The target is a Fur family transcriptional regulator from Actinomycetes.

Target sequence: MTRQRLAVLDAAHEHPHADADRIFDAVGAVVPGIGRHTVYDILHALSAHGLLRRIQPAGFHARYEVRVGDSHHHLVCRSCAVISDVDHTIGDSRCLSPVDDAGFDVDEADVVFWGLCRDCSTDDPRQQP

Starting minibinder: LPEVVRRARDLLIEDYGVDESGELFLRRVLRRIDRVDKEGPFSLEELMAAAKKAGEIFRKRNQ

Modelled complex:
């Protein structure tokens, strides 16, 4: 319903890159008695229709954000799965475009950069060569 | 094109399409919504709420 869907959008706005459980907890504070599978179904519907962006890093749970419609990318920590936004660019290019577009009307690129976040880099003794 | 999406586009242009960078951003938001909304299961209120949240983030990053 509209009230439940608006509550999910508000929760995703307040908790960028939250997984479904975090969003369920936040929505439950506003819509008491809402079921977990109801929130998951709403997240699926909003994402499938472009009203949320669903980010699922390989090996981790899906994350959600309301930040749609710009050409941003993500950094993902291999160790703790924290996600940071990348407001590209180098040279102010918005055109990560394939050299051969195969006749597609290309409208966005979605790049994931993997590494270790600051906290996990401190704990990982990555040495100079 | 579902009528609800077209109405959302018109209203967002009124609210955000004041300068060149804002208009470009709104075009991209509307294009994303158009791409996946085949059956129009969402009300105008829901579309507007989602697009306005995306627009708030856009404006803050361009301030």
């Amino acid at each position: 319903m509209t009230r439940q869907r608006l509550a999910v959008l508000d929760a995703a706005h307040e908790h960028p890159h939250a997984d479904a459980d975090r969003i369920f907890d936040a929505v439950g504070a506003v819509v008491p008695g809402i079921g977990r599978h109801t929130v998951y179904d709403i997240l699926h519907a909003l994402s499938a229709h472009g009203l949320l962006r669903r980010i699922q890093p390989a090996g981790f749970h899906a994350r959600y954000e309301v930040r749609v419609g710009d050409s941003h990318h993500h950094l993902v920590c291999r160790s703790c799965a924290v996600i940071s936004d990348v407001d590209h660019t180098i040279g102010d290019s918005r055109c990560l475009s394939p050299v051969d577009d195969a006749g597609f009307d290309v409208d966005e690129a979605d790049v994931v950069f993997w590494g270790l976040c600051r906290d996990c880099s401190t704990d990982d003794p990555r040495q100079q060569p | 094109l579902p009528e609800v999406v077209r109405r959302a586009r018109d209203l967002l242009i009124e609210d955000y399409g004041v300068d060149e960078s804002g208009e470009l951003f709104l075009r991209r938001v509307l294009r994303r919504i158009d791409r996946v909304d085949k059956e129009g299961p969402f009300s105008l209120e829901e579309l507007m709420a989602a697009a306005k949240k995306a627009g708030e983030i856009f404006r803050k990053r361009n301030q």

All structures and binding changes described here were computed, and none was measured.

## Mutant 1: L24→D

Binder L24, in helix 2, only grazed target R94. In predicted binding, the L24→D mutant fell far short of the starting design, which remained the incumbent. No reliable pose emerged. The lost contact explains little, but a new negative charge may have been unwelcome near target D70.

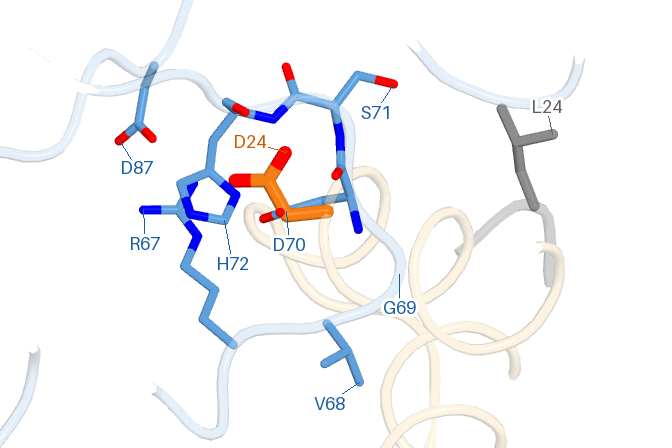
L24→D overlaid on the incumbent's pose near target G69 and D70, with the old side chain gray, the new one orange and target residues blue. Dashes in these pictures mark polar contacts in a single prediction; the description keeps to bonds found in a majority of the models.

## Mutant 2: R35→P + F42→A

Binder R35 in helix 2 formed a salt bridge with target D107, while loop residue F42 nestled among target R5, A45, L46, H49 and L51. Together, the edits greatly loosened modelled binding, leaving no trustworthy pose. Proline would lose the salt bridge and could distort the helix, while alanine would leave the ring's space largely empty.

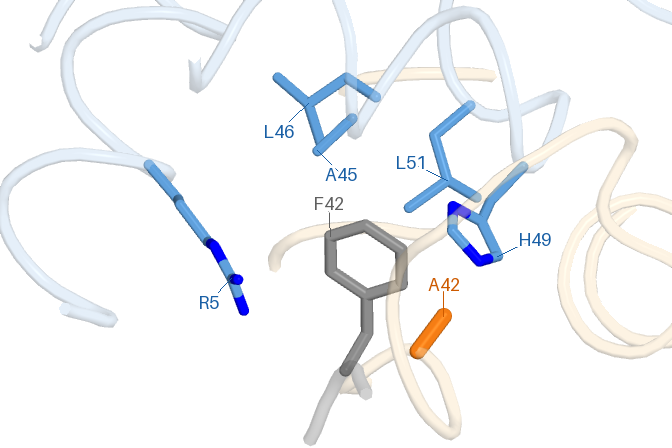
F42→A overlaid on the incumbent's pose, with target R5, L46, H49 and L51.

## Mutant 3: V29→L + F42→W + A54→L

Three binder side chains grew: F42 in its largely hydrophobic patch, V29 (helix 2), which brushed target V68 and G69, and A54 (helix 3), which brushed target V66 and V68. The predicted outcome was a steep decline. The binder could not be placed reliably, perhaps because the added bulk crowded the interface.

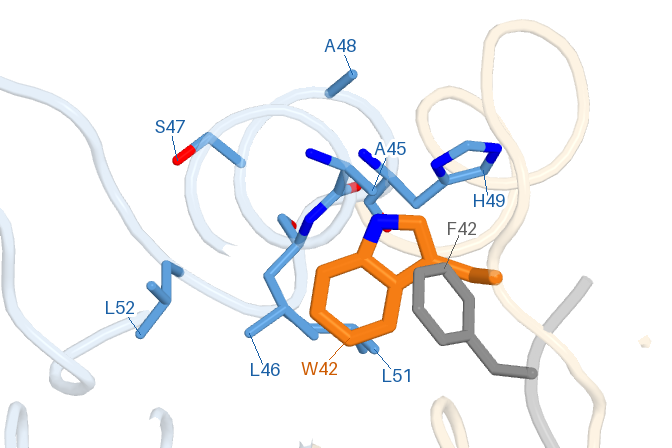
F42→W overlaid on the incumbent's pose, with target L46, H49 and L51.

## Mutant 4: F42→V + E56→T

Valine replaced the binder ring lying against target L46 and L51, and threonine replaced E56 in helix 3, which grazed target H13. Computed binding trailed the incumbent's by a wide margin, with no dependable pose. Valine probably lacked the ring's reach, though β-branched threonine may also have weakened the helix.

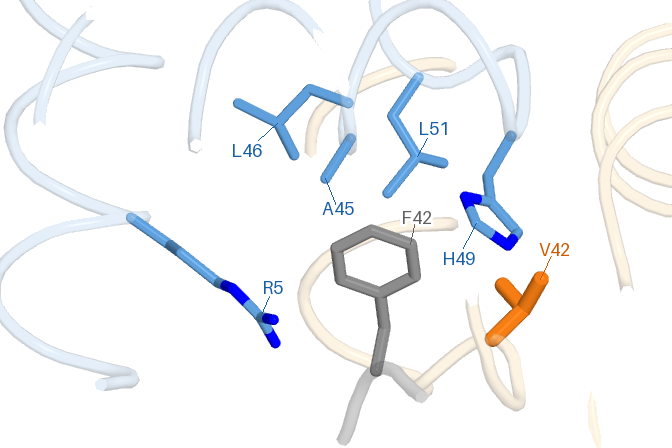
F42→V overlaid on the incumbent's pose, with target A45, L46 and L51.

## Mutant 5: I33→V + F42→Y + E46→D

Binder F42 gained a hydroxyl, while I33 (helix 2), which skimmed target L51, was shortened. So was E46 (helix 3), which hydrogen-bonded to target T2 and paired with target R5. The edits sharply weakened predicted binding, and no pose was convincing. Burying a hydroxyl could have been costly, or aspartate too short to reach its partners.

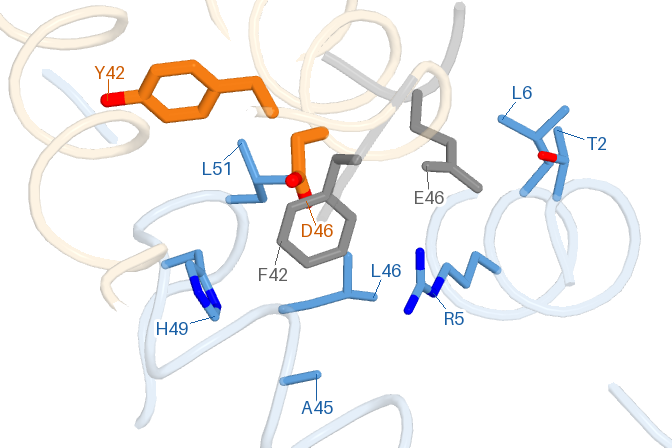
F42→Y + E46→D overlaid on the incumbent's pose, with target T2, R5 and L46.

## Mutant 6: L24→P + R28→S + I57→V

In binder helix 2, L24 grazed target R94 and R28 rested on target G69. In helix 3, I57 lay against target R67. The result was a large predicted improvement, and this mutant became the incumbent.

S28 and V57 kept their predecessors' partners, and P24 skimmed target G69. Binder E56 settled against target H13, while binder A50 and K53 lost target L9. Smaller side chains may have let the helices seat more comfortably, but the edits' contributions were not separated here.

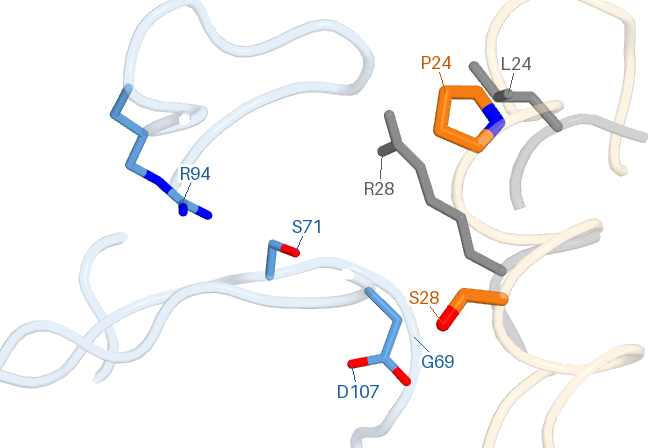
R28→S + L24→P near target G69, S71, R94 and D107.

## Mutant 7: V36→Q + F42→S

Polar residues replaced binder V36 (helix 2) and F42, both of which contacted target H49 and L51. The mutant was predicted to bind far less well than the incumbent. It had no credible pose, plausibly because neither replacement suited the nonpolar surface around target L51.

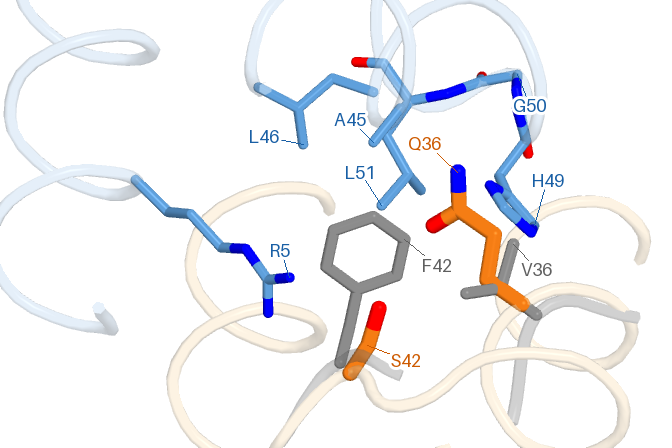
V36→Q + F42→S overlaid on the incumbent's pose, with target L46, H49 and L51.

## Mutant 8: I33→W + A49→F + N62→K

Binder I33 lightly touched target L51. In helix 3, A49 brushed target L6 and L9, and binder N62 had no stable partner. Built into the incumbent, the edits loosened computed binding severely. The pose was unresolved, but there may have been too little room for two large aromatics.

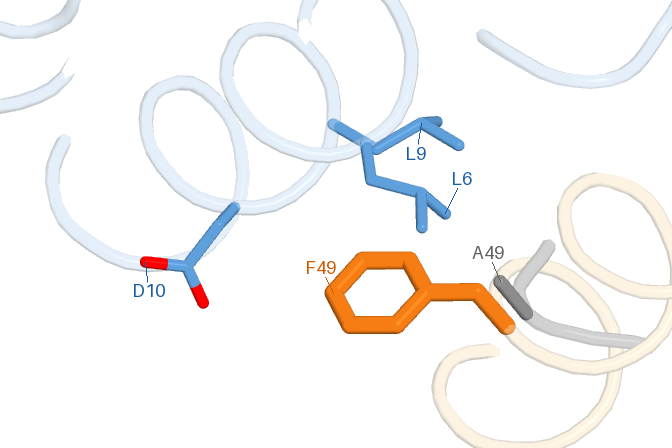
A49→F beside target L6, L9 and D10.

## Mutant 9: D37→Y + P41→K

Binder D37 in helix 2 made no lasting target contact, and loop residue P41 hydrogen-bonded through its backbone to target R5. Predicted binding improved, and both edits were carried forward.

Y37 still had no steady partner, and K41 kept the backbone bond. Binder E39 gained a hydrogen bond to target H49, and binder E45 reached target T2. The benefit may therefore have been indirect, through an adjustment of the loop.

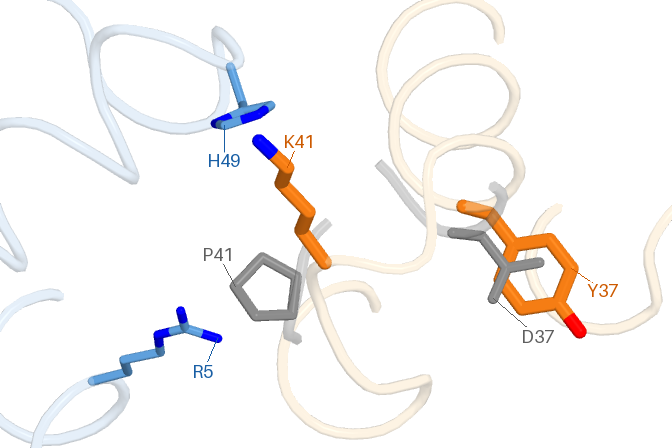
D37→Y + P41→K with target R5 and H49.

## Mutant 10: S28→R

This edit restored arginine at binder position 28, where serine sat against target G69. The mutant underperformed the incumbent in modelled binding.

R28 hydrogen-bonded to the backbone of target G69, and binder R32 gained a salt bridge to target D107. However, binder A50 lost target L51, and binder V57 and R61 lost their packing against target R67. The longer side chain seemingly favored helix 2 at the expense of helix 3.

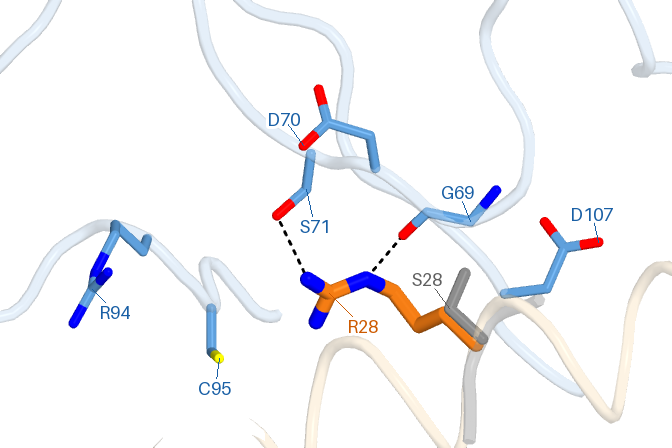
S28→R near target G69, D70 and D107.

## Mutant 11: R32→S + L47→M + V57→L

Binder R32 in helix 2 hydrogen-bonded to the target backbone at G50 and D107, lay against V68 and formed a salt bridge with E108. In binder helix 3, L47 and V57 contacted target L51 and R67 respectively. The computed outcome was a large drop in binding.

S32 merely grazed target G69, M47 kept target L51, and L57 shifted to target H13. Losing the arginine's network was a likely contributor.

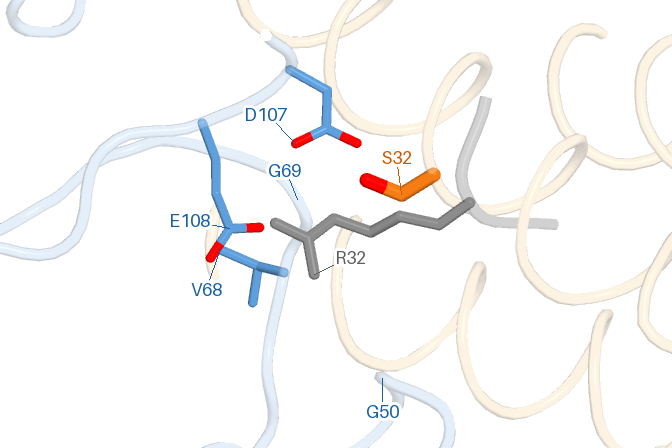
R32→S with target G50, V68, D107 and E108.

## Mutant 12: F42→M + R61→Y + N62→V

Binder F42 touched five target residues, N62 had no steady partner, and R61 (helix 3) bridged to target D85 and D87 while lying against target R67. Predicted binding fell far below the incumbent's.

M42 retained only target L46 and L51, Y61 kept target R67 but neither salt bridge, and V62 met target D70. The loop also lost its backbone bond to target R5, suggesting that both ends of the interface suffered.

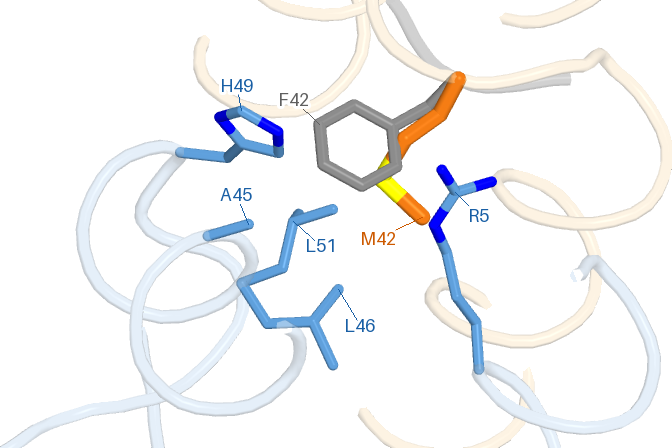
F42→M among target R5, A45, L46, H49 and L51.

## Mutant 13: R31→K + E56→Y

Binder R31 in helix 2 paired with target D105, and binder E56 hydrogen-bonded to target H13. In the incumbent, these edits greatly weakened expected binding. K31 had no stable contact, Y56 only brushed target H13, and binder R32 lost its bridge to target E108. Neither replacement apparently reproduced the original polar geometry.

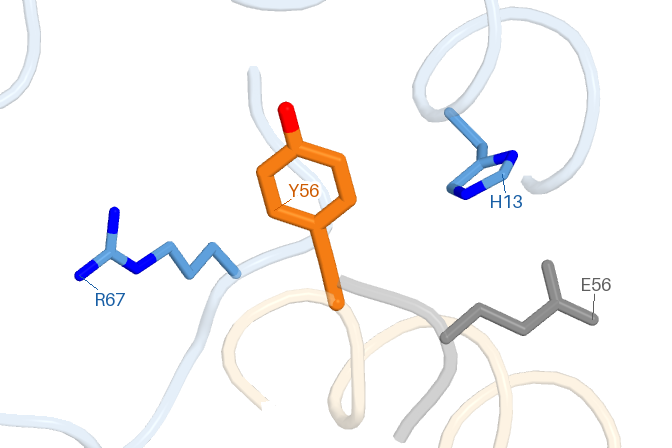
E56→Y near target H13 and R67.

## Mutant 14: K53→R

Binder K53 in helix 3 formed a salt bridge with target D10 and leaned on target H13 and V66. Predicted binding was essentially unchanged, so the incumbent stayed. Arginine kept all three partners, suggesting that either long, positive side chain could serve.

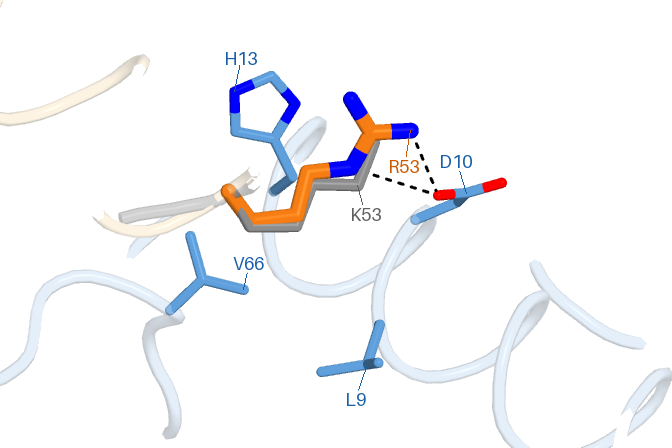
K53→R with target D10, H13 and V66.

## Mutant 15: R32→E

This edit reversed the charge of binder R32, which engaged target E108 and the target backbone at G50 and D107. Modelled binding was far poorer than the incumbent's, with no reliable pose. Glutamate cannot donate arginine's hydrogen bonds and was probably repelled by the acidic patch.

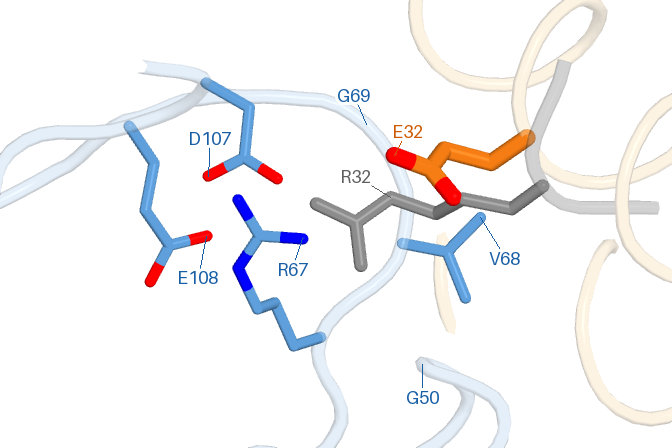
R32→E with target G50, D107 and E108.

## Mutant 16: K41→S + V57→Y

Binder K41 bonded through its backbone to target R5, and binder V57 rested on target R67. The pair of edits loosened predicted binding relative to the incumbent.

S41 kept the bond and added target H49, while Y57 spanned target H13, V66 and R67. Binder R61 traded its bridge to target D85 for one to D70 and stopped packing against R67. The tyrosine may have displaced it, offsetting the added contacts.

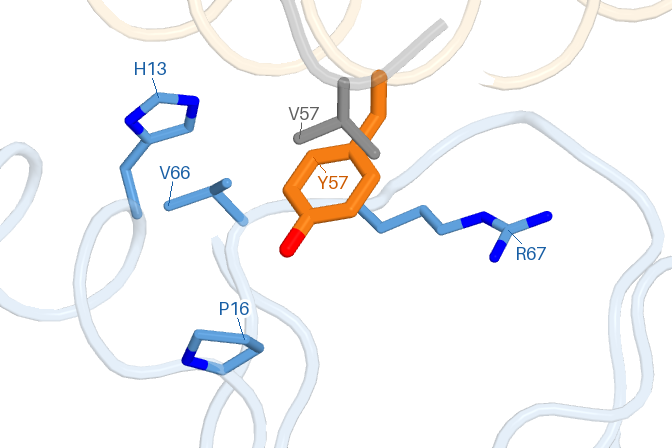
V57→Y with target H13, V66 and R67.

## Mutant 17: V36→A

Binder V36 lay against target H49 and L51. Trimming it to alanine improved computed binding, and the edit was kept.

A36 retained only target L51. Binder R32 gained packing against target G50, and binder E39 exchanged its hydrogen bond to target H49 for packing. The smaller residue may have let helix 2 settle closer.

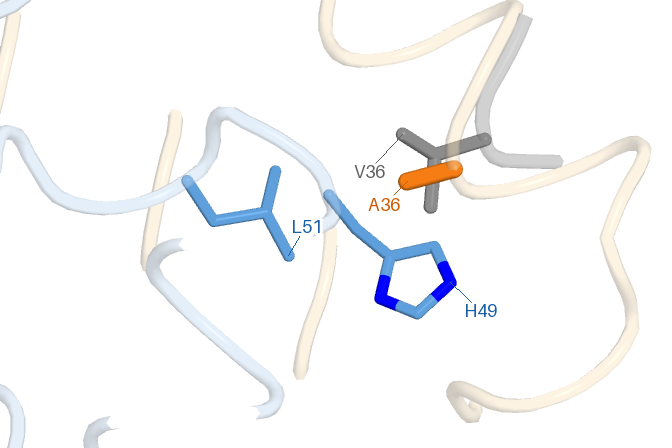
V36→A beside target H49 and L51.

## The resulting design

Mutant 17 was the overall best, carrying L24→P + R28→S + V36→A + D37→Y + P41→K + I57→V. It had a confidently modelled interface and far better predicted binding than the start.

Final sequence: LPEVVRRARDLLIEDYGVDESGEPFLRSVLRRIDRAYKEGKFSLEELMAAAKKAGEVFRKRNQ

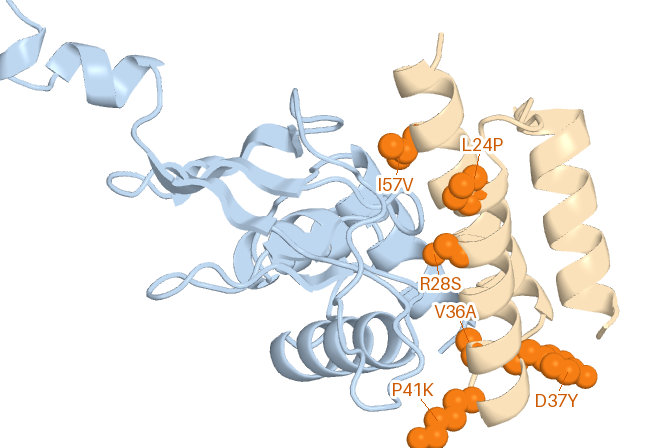
The final complex, with the target pale blue, the binder pale orange and side chains that differ from the start as orange spheres.

## What this target wants

The predictions favor arginine at binder position 32, facing target E108 and the G50 backbone, and phenylalanine at binder 42, against the target's L46 and L51 patch. Every F42 replacement fared far worse, although none was tested alone.

Around these, the favored binder matches charges: R35 to target D107, E46 to target R5, lysine or arginine at 53 to target D10, and R61 to target D85 and D87. Binder E56 hydrogen-bonds to target H13, binder L47 covers target L51, and binder F25 covers target G69 and D70.

Small side chains are favored at binder positions 28 and 36, with less direct support for valine at 57. The predictions argue against acidic residues at binder 24 or 32 and, more tentatively, against adding bulk where the binder only brushes the target.